Swapping side chains in a minibinder against 5-formyltetrahydrofolate cyclo-ligase

The target, 5-formyltetrahydrofolate cyclo-ligase from Candidatus Providencia siddallii: MKVFQKKIIRKFFRSLRRQLSVNEKKYSAQMIVNRILSNKNIINSINIGLFLSFDGEINTVPLINALWKLNKNIFLPCIHPFIPQNLIFLYYDSKTILIKNNYCINEPKFNIYKIFSIENLDVIIVPLVAFDNQRNRLGMGGGFYDKILENWEQKKFYPIGIAYDCQKIEDLCIDNWDVQLPEIITPQKIW

The starting binder, a helical protein of 63 residues: VEEAIEIFQEFLKALRSKEDPNVEELEELFKKYMKKFGDDFKDFLRDIFKDFTEEDDKEEKKK

Computed backbone of the complex, before any changes:
């Protein structure tokens, strides 16, 4: 039942954000930039894990460009070539070659010399499909970020979720492995 | 958008209140809430119900 409910919730919110207008998507991307740049955890950070938007997620390119102007280092996730369901982070700059993985998501081309240890990231910006009043997060179902976020309170990085305001639901059905985020930022509010 | 989210949350509450529903109970629930959703979301409900029934069929066939 929980697996089926999560599938329903994912399908609903993915459909809902696909219906957002071009103007609302552009406004939301800019509002996320404004809120992230004023965030204490970002101001004090140097090494930031981010993501490239997929499947109607808030566009992160404006945020990446803004953080580069502030001399922050940006790292993007790449599926581990040998360990299933694991992500590694690779340094991302204007020269980085992007390729599509098996999920049709753009990722940096694997390069062992660009790997950056997650333990050294100051902040990780986390994608999500839905979140609730307690900041429980529902992702795409692959478990990639859930593994990274396990016991995040005992790790150096500070995780911040970003989403559209419409991706909020009152209560998610959570499992033992689901992770509660310390902070979620939408265009209209910091949660 | 907010109305669609409210209707969806009512649907989820109704779904959660049914423990181990059979296919007929699920079909009645989906039909009830298809009437409340606008045309934009009817295809979503139709796809969800189809996915649920197909997963049950696959599990039975594996046995």
């Amino acid at each position: 039942m929980k697996v089926f409910q999560k599938k329903i919730i994912r399908k609903f919110f993915r459909s809902l954000r696909r219906q957002l207008s071009v103007n609302e998507k552009k406004y939301s991307a800019q509002m996320i930039v404004n809120r992230i740049l004023s965030n204490k955890n970002i101001i004090n950070s140097i090494n930031i894990g981010l993501f490239l938007s997929f499947d109607g997620e808030i566009n992160t390119v404006p945020l990446i460009n803004a953080l580069w102007k502030l001399n922050k280092n940006i790292f993007l996730p790449c599926i581990h070539p040998f360990i299933p369901q694991n992500l590694i982070f690779l340094y991302y700059d204007s020269k980085t070659i992007l390729i599509k993985n098996n999920y049709c998501i753009n990722e940096p081309k694997f390069n062992i010399y660009k790997i950056f240890s997650i333990e050294n990231l100051d902040v990780i910006i986390v994608p999500l499909v839905a979140f609730d009043n307690q900041r429980n997060r529902l992702g795409m179902g692959g478990g990639f970020y859930d593994k990274i976020l396990e016991n995040w309170e005992q790790k150096k990085f500070y995780p911040i979720g970003i989403a559209y305001d419409c991706q909020k639901i009152e209560d998610l059905c959570i499992d033992n492995w689901d992770v509660q985020l310390p902070e979620i930022i939408t265009p209209q509010k910091i949660w | 958008v907010e109305e669609a989210i409210e209707i969806f949350q009512e649907f989820l509450k109704a779904l959660r209140s049914k423990e181990d529903p059979n296919v007929e109970e699920l079909e009645e629930l989906f039909k009830k809430y298809m009437k409340k959703f606008g045309d934009d979301f009817k295809d979503f409900l139709r796809d969800i119900f189809k996915d649920f029934t197909e997963e049950d069929d696959k599990e039975e066939k594996k046995k």

The site had two parts. A target helix offered greasy F4, I8, I9, F12 and L16 among polar neighbours such as Q5, K11 and R18, and a target loop ran alongside from C166 to C173. The binder's first helix lay against both, while its third lay along the target helix. All structures and binding outcomes here were computed, not measured. Each variant was made from, and compared with, the best design so far, called the working design.

1. D40Y and F41Y changed the binder's third helix, where D40 grazed target Q19 and F41 rested on target F12 and L16. The variant's predicted affinity stayed about level, and neither swap was kept. Y40 still grazed Q19, and Y41 only brushed L16 and Q19, so snug packing at 41 seemed dispensable in this pairing.

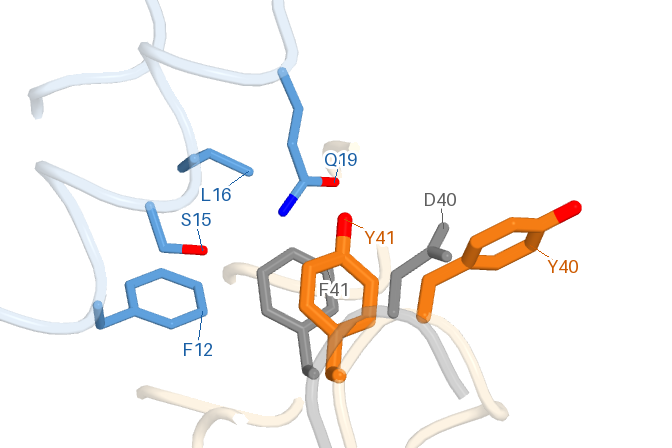
F41Y and D40Y beside target F12, S15, L16 and Q19, with old side chains gray, new ones orange and target residues blue. Each close-up shows one of several predicted models, with close polar atoms joined by dashes; the discussion ignores those that don't recur across predictions.

2. K13R replaced a first-helix lysine that just reached target E170. Here modelled binding held steady, and the swap was left behind. R13 formed a salt bridge with E170, but exposed charge pairs compete with water, which may explain why it added so little.

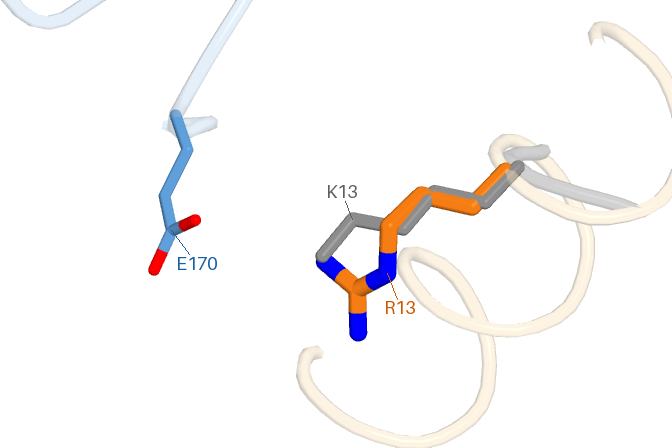
K13R beside target E170.

3. Q9F replaced a first-helix glutamine that lay against target I169 and E170 and hydrogen-bonded to the E170 backbone. The prediction came out worse than the working design, so Q9 stayed. The variant could not be placed reliably on the target. Phenylalanine cannot make that hydrogen bond, and its bulk may also have crowded the loop.

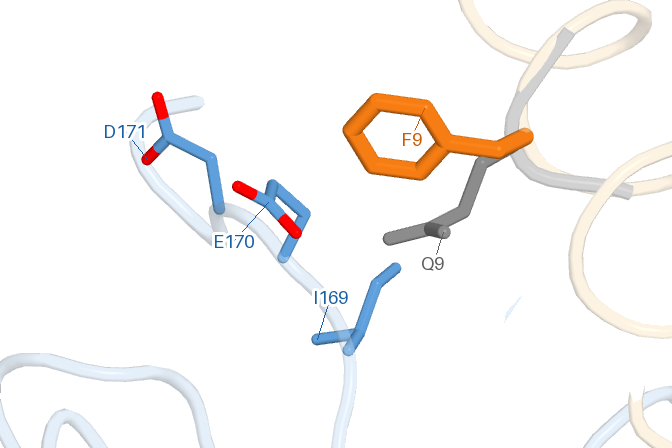
Q9F beside target I169, E170 and D171.

4. F52V and E55K altered the third helix, where F52 leaned on target F4 and E55 paired with target K7. With both introduced, predicted affinity hardly moved, and neither was adopted. V52 still reached F4, while K55 had no lasting partner. Apparently neither the ring nor the salt bridge was essential.

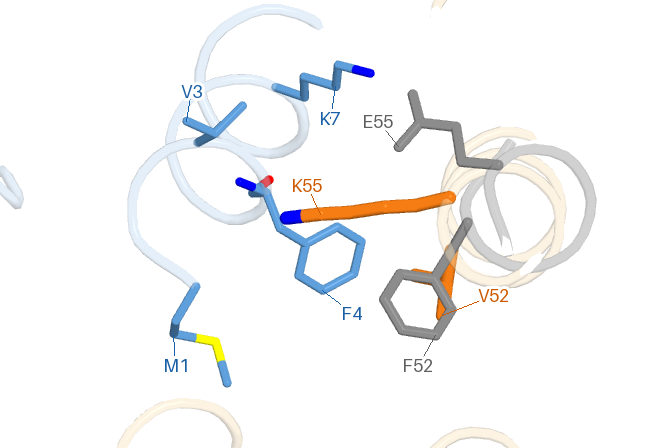
F52V and E55K beside target M1, V3, F4 and K7.

5. F8V and F41M removed two binder rings. F8 sat among target I8, I9, F12 and I169, and F41 lay on target F12 and L16. The variant's predicted affinity sank below the working design's, and it was dropped. No dependable bound arrangement emerged. Valine plausibly left a hollow between the target's helix and loop, though F41M may share the blame.

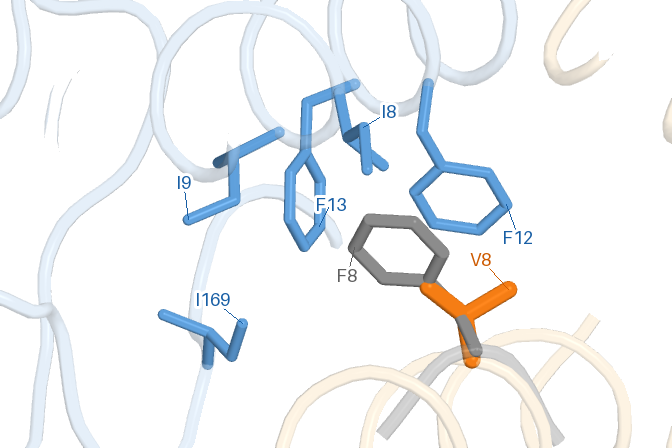
F8V beside target I8, I9, F12, F13 and I169.

6. K13H and F52I revisited the binder's light touch on target E170 and its packing on target F4. Here computed binding was about unchanged, and the working design stood. H13 made no consistent contact, while I52 reached both F4 and I8 of the target. Position 13 again looked peripheral, and a branched hydrophobe again seemed adequate at 52.

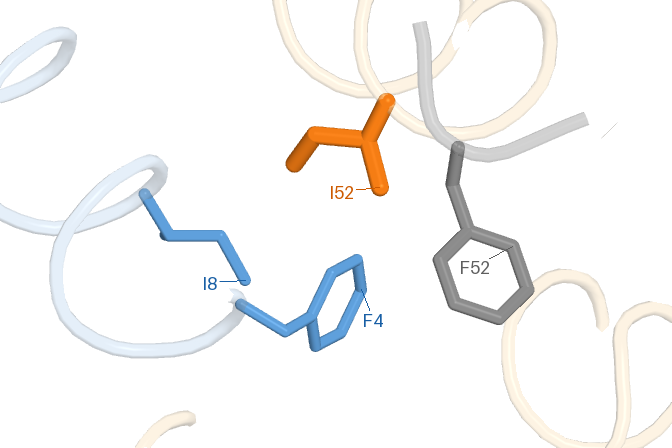
F52I beside target F4 and I8.

7. D40R reversed the charge of the binder residue grazing target Q19. The prediction put it on a par with the working design, and it was not kept. R40 touched Q19 just as lightly, and binder E55 lost its bridge to target K7. With aspartate, tyrosine and arginine faring alike, position 40 probably contributed little.

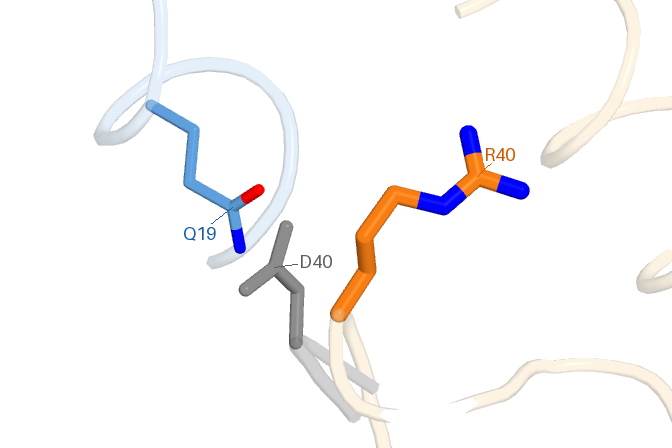
D40R beside target Q19.

8. A4L and L12M changed the first helix, where A4 skimmed target F12 and L12 sat against target I9. With these introduced, predicted affinity rose, and both entered the working design. L4 brushed target F12 and L16, and M12 spread across target Q5, I8 and I9. Binder R16 also gained a hydrogen bond to the target L172 backbone and packed against C173. Flexible methionine may have fitted the surface better, but neither swap was tested alone.

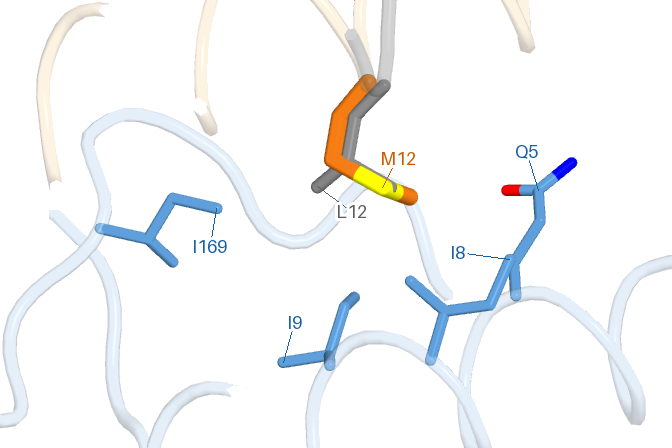
L12M beside target Q5, I8, I9 and I169.

9. R16Y and K61Y replaced the first-helix arginine holding target L172 and C173 and a third-helix lysine with no regular target partner. The variant's affinity was predicted to fall, and it was set aside. Y16 lay against target Q5 and C173 without the backbone hydrogen bond, and Y61 stayed clear of the target. Losing that bond was the likelier cause, though K61Y could have acted indirectly.

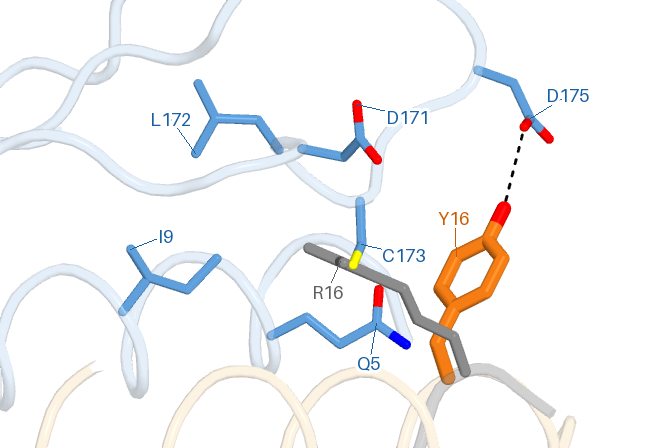
R16Y beside target Q5, I9, D171, L172 and C173.

10. V1M and F44E changed the binder's first residue, which touched target L16, and a third-helix ring lying on target K11 and F12. Here modelled binding strengthened, and both swaps were carried forward. The binder shifted, with its M1 reaching target L16, L20 and C166. E44 still lay against K11 and formed a salt bridge with target R18, while binder D51 lost its bridge to K11. Longer hydrophobic reach and an acid facing basic residues could each have helped.

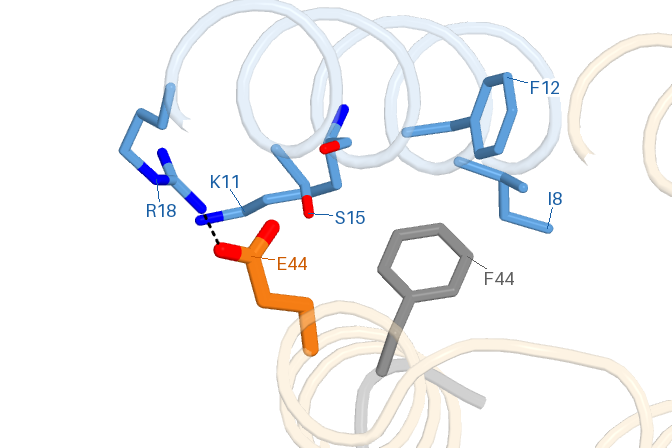
F44E beside target I8, K11, F12, S15 and R18.

11. L15D and F37L replaced a first-helix leucine, then resting on the target's M1, and a binder loop residue at the fringe of target F12. The prediction was far worse than for the working design, and both were discarded. The model found no convincing way to dock the variant. A charge in a greasy position was the obvious suspect, although F37L was never tested separately.

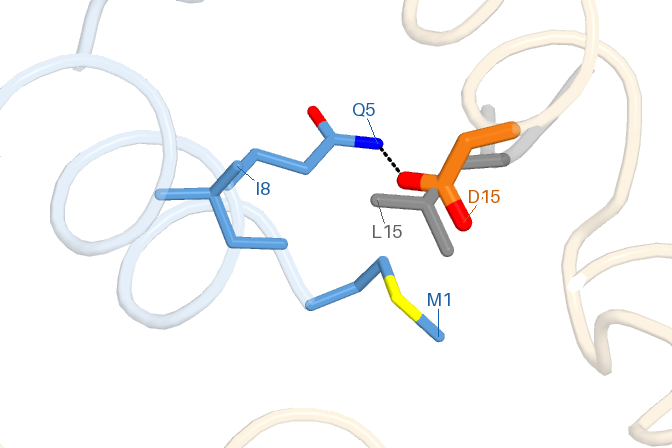
L15D beside target M1, Q5 and I8.

12. L45D put an acid in place of a third-helix leucine packed against target I8. With it introduced, predicted affinity fell steeply, so L45 stayed. D45 made no stable target contact and the binder moved, losing the backbone hydrogen bonds from its Q9 and R16 and the contact between its I5 and target F12. Burying a charge is costly, and avoiding that cost probably unseated the wider interface.

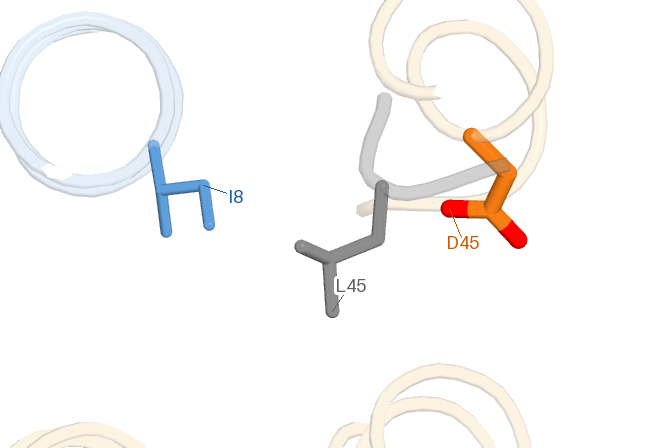
L45D beside target I8.

13. F41I and I48M changed the third helix, where F41 now lay on target K11 and F12, and I48 on target F4, I8 and K11. The variant's predicted affinity dropped below the working design's, and it went no further. I41 let go of K11, M48 let go of F4, and binder F30 also left F4. Thinner packing along the target helix may explain the loss, but either swap could have been responsible.

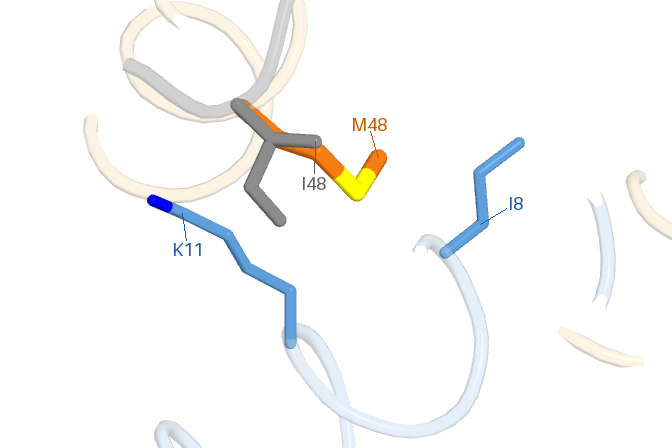
I48M beside target I8 and K11, with the old binder laid onto the new pose.

14. T53L replaced a third-helix threonine that had no persistent contact with the target. Here computed binding rose sharply, and the swap joined the working design. L53 did not engage the target either, but binder L15 and F49 now packed on target F4, while some first-helix contacts lapsed. Leucine favors helices more than threonine does and may have settled the binder's fold. Direct contacts did not explain the gain.

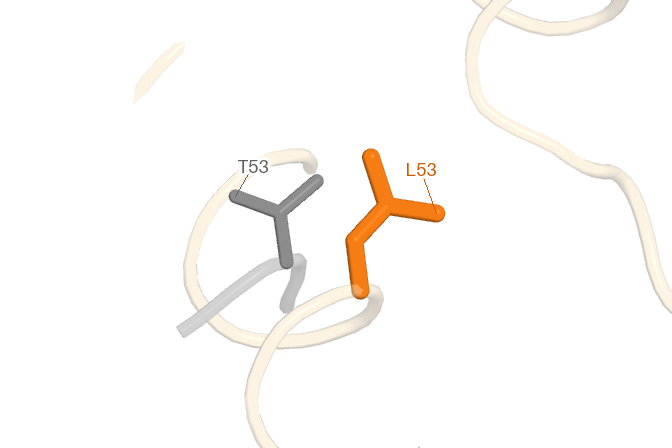
T53L, with no target residue close enough to be drawn.

15. L15V shortened the binder leucine now resting on target F4. The prediction fell far short of the working design, and L15 was retained. V15 lost F4 and merely skimmed target Q5. Together with the L15D variant, this suggested that the position needed leucine's reach as well as its greasiness.

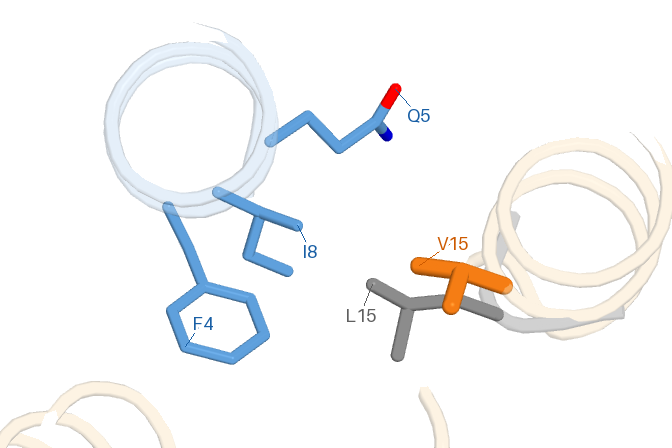
L15V beside target F4, Q5 and I8.

16. I5K replaced a first-helix isoleucine nestled against target F12, L16 and C166. With it introduced, predicted affinity fell a long way, and the swap was rejected. K5 lay along target F12, F13 and L16 and hydrogen-bonded to the target K168 backbone, while binder F49 left target F4. The new bond probably could not repay the cost of bringing a charge into a hydrophobic patch.

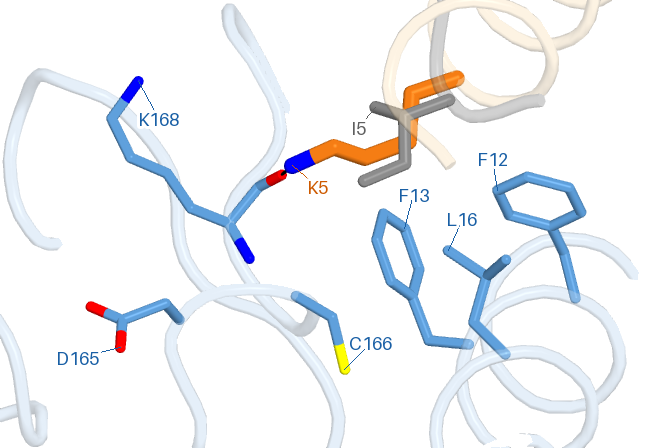
I5K beside target F12, F13, L16, C166 and K168.

17. I5K returned with D39E, which changed a third-helix residue lacking any settled target contact. This variant's predicted affinity also sank far below the working design's, and neither swap was kept. K5 again bonded to the target K168 backbone, E39 found no partner, and binder Q9 lost its hold on target E170. The lysine alone seemed enough to account for the loss.

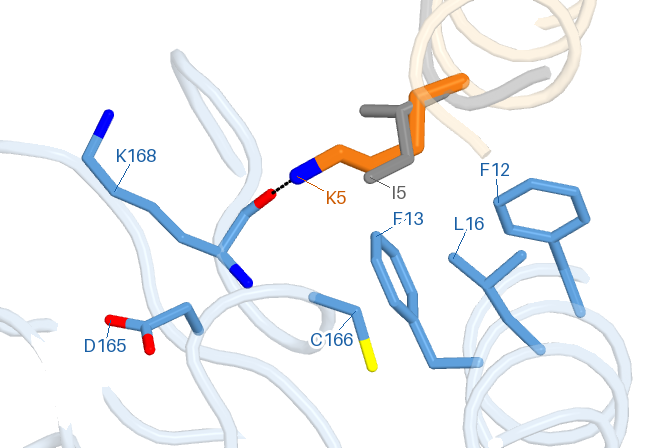
I5K, from the variant with D39E, beside target F12, F13, L16, C166 and K168.

18. D51E and F52A changed the third helix, where D51 no longer held the target and F52 lay on target F4. Here modelled binding weakened greatly, and the working design stood. E51 formed a salt bridge with target K11, and A52 sat against target F4, I8 and K11, but binder F37, F41 and L45 each lost packing. Valine and isoleucine had been tolerated at 52 in earlier variants, so alanine may have been too small, though D51E could have contributed.

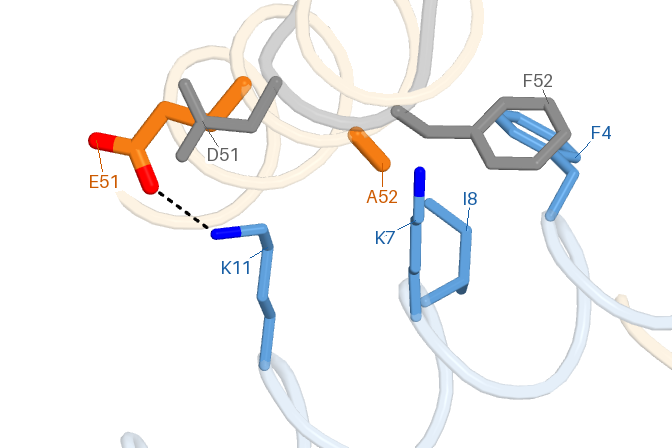
F52A and D51E beside target F4, K7, I8 and K11, with the old binder laid onto the new pose.

The best design overall came from variant 14 and carried V1M, A4L, L12M, F44E and T53L. It had a confidently modelled interface and was predicted to bind far better than the start.

Its sequence: MEELIEIFQEFMKALRSKEDPNVEELEELFKKYMKKFGDDFKDELRDIFKDFLEEDDKEEKKK

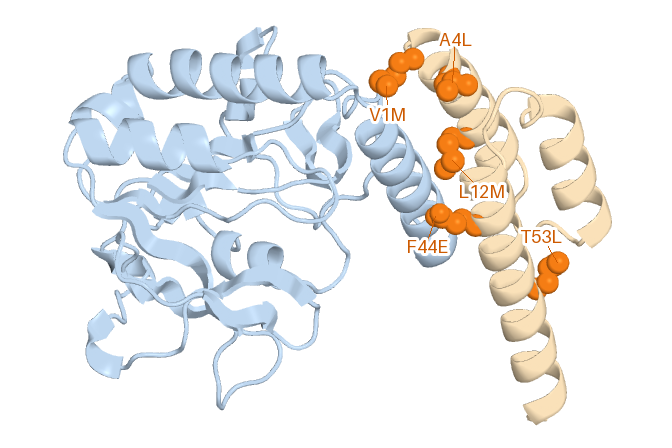
The final complex, with the target pale blue, the binder pale orange and side chains that differ from the start as orange spheres.

For this target, the predictions favor broad hydrophobic cover of the helix. That means binder I5 against target F12 and L16, F8 between helix and loop, L45 on target I8, and L15 and I48 on target F4, with at least a medium-sized hydrophobe at 52. Methionines at binder 1 and 12, and E44 facing target K11 and R18, belonged to favored pairs of swaps. At the target loop, the predictions favor binder Q9 and R16 for their hydrogen bonds to the backbone, and leucine was preferred at 53, away from the contact surface.

Binder positions 13 and 40 appeared forgiving. The things to avoid are charges at 5, 45 and probably 15, a shorter side chain at 15 and probably 8, and aromatic rings in place of the loop's hydrogen-bonding partners. An added salt bridge or hydrogen bond was not enough to improve the prediction when hydrophobic packing was given up at 5 or 52.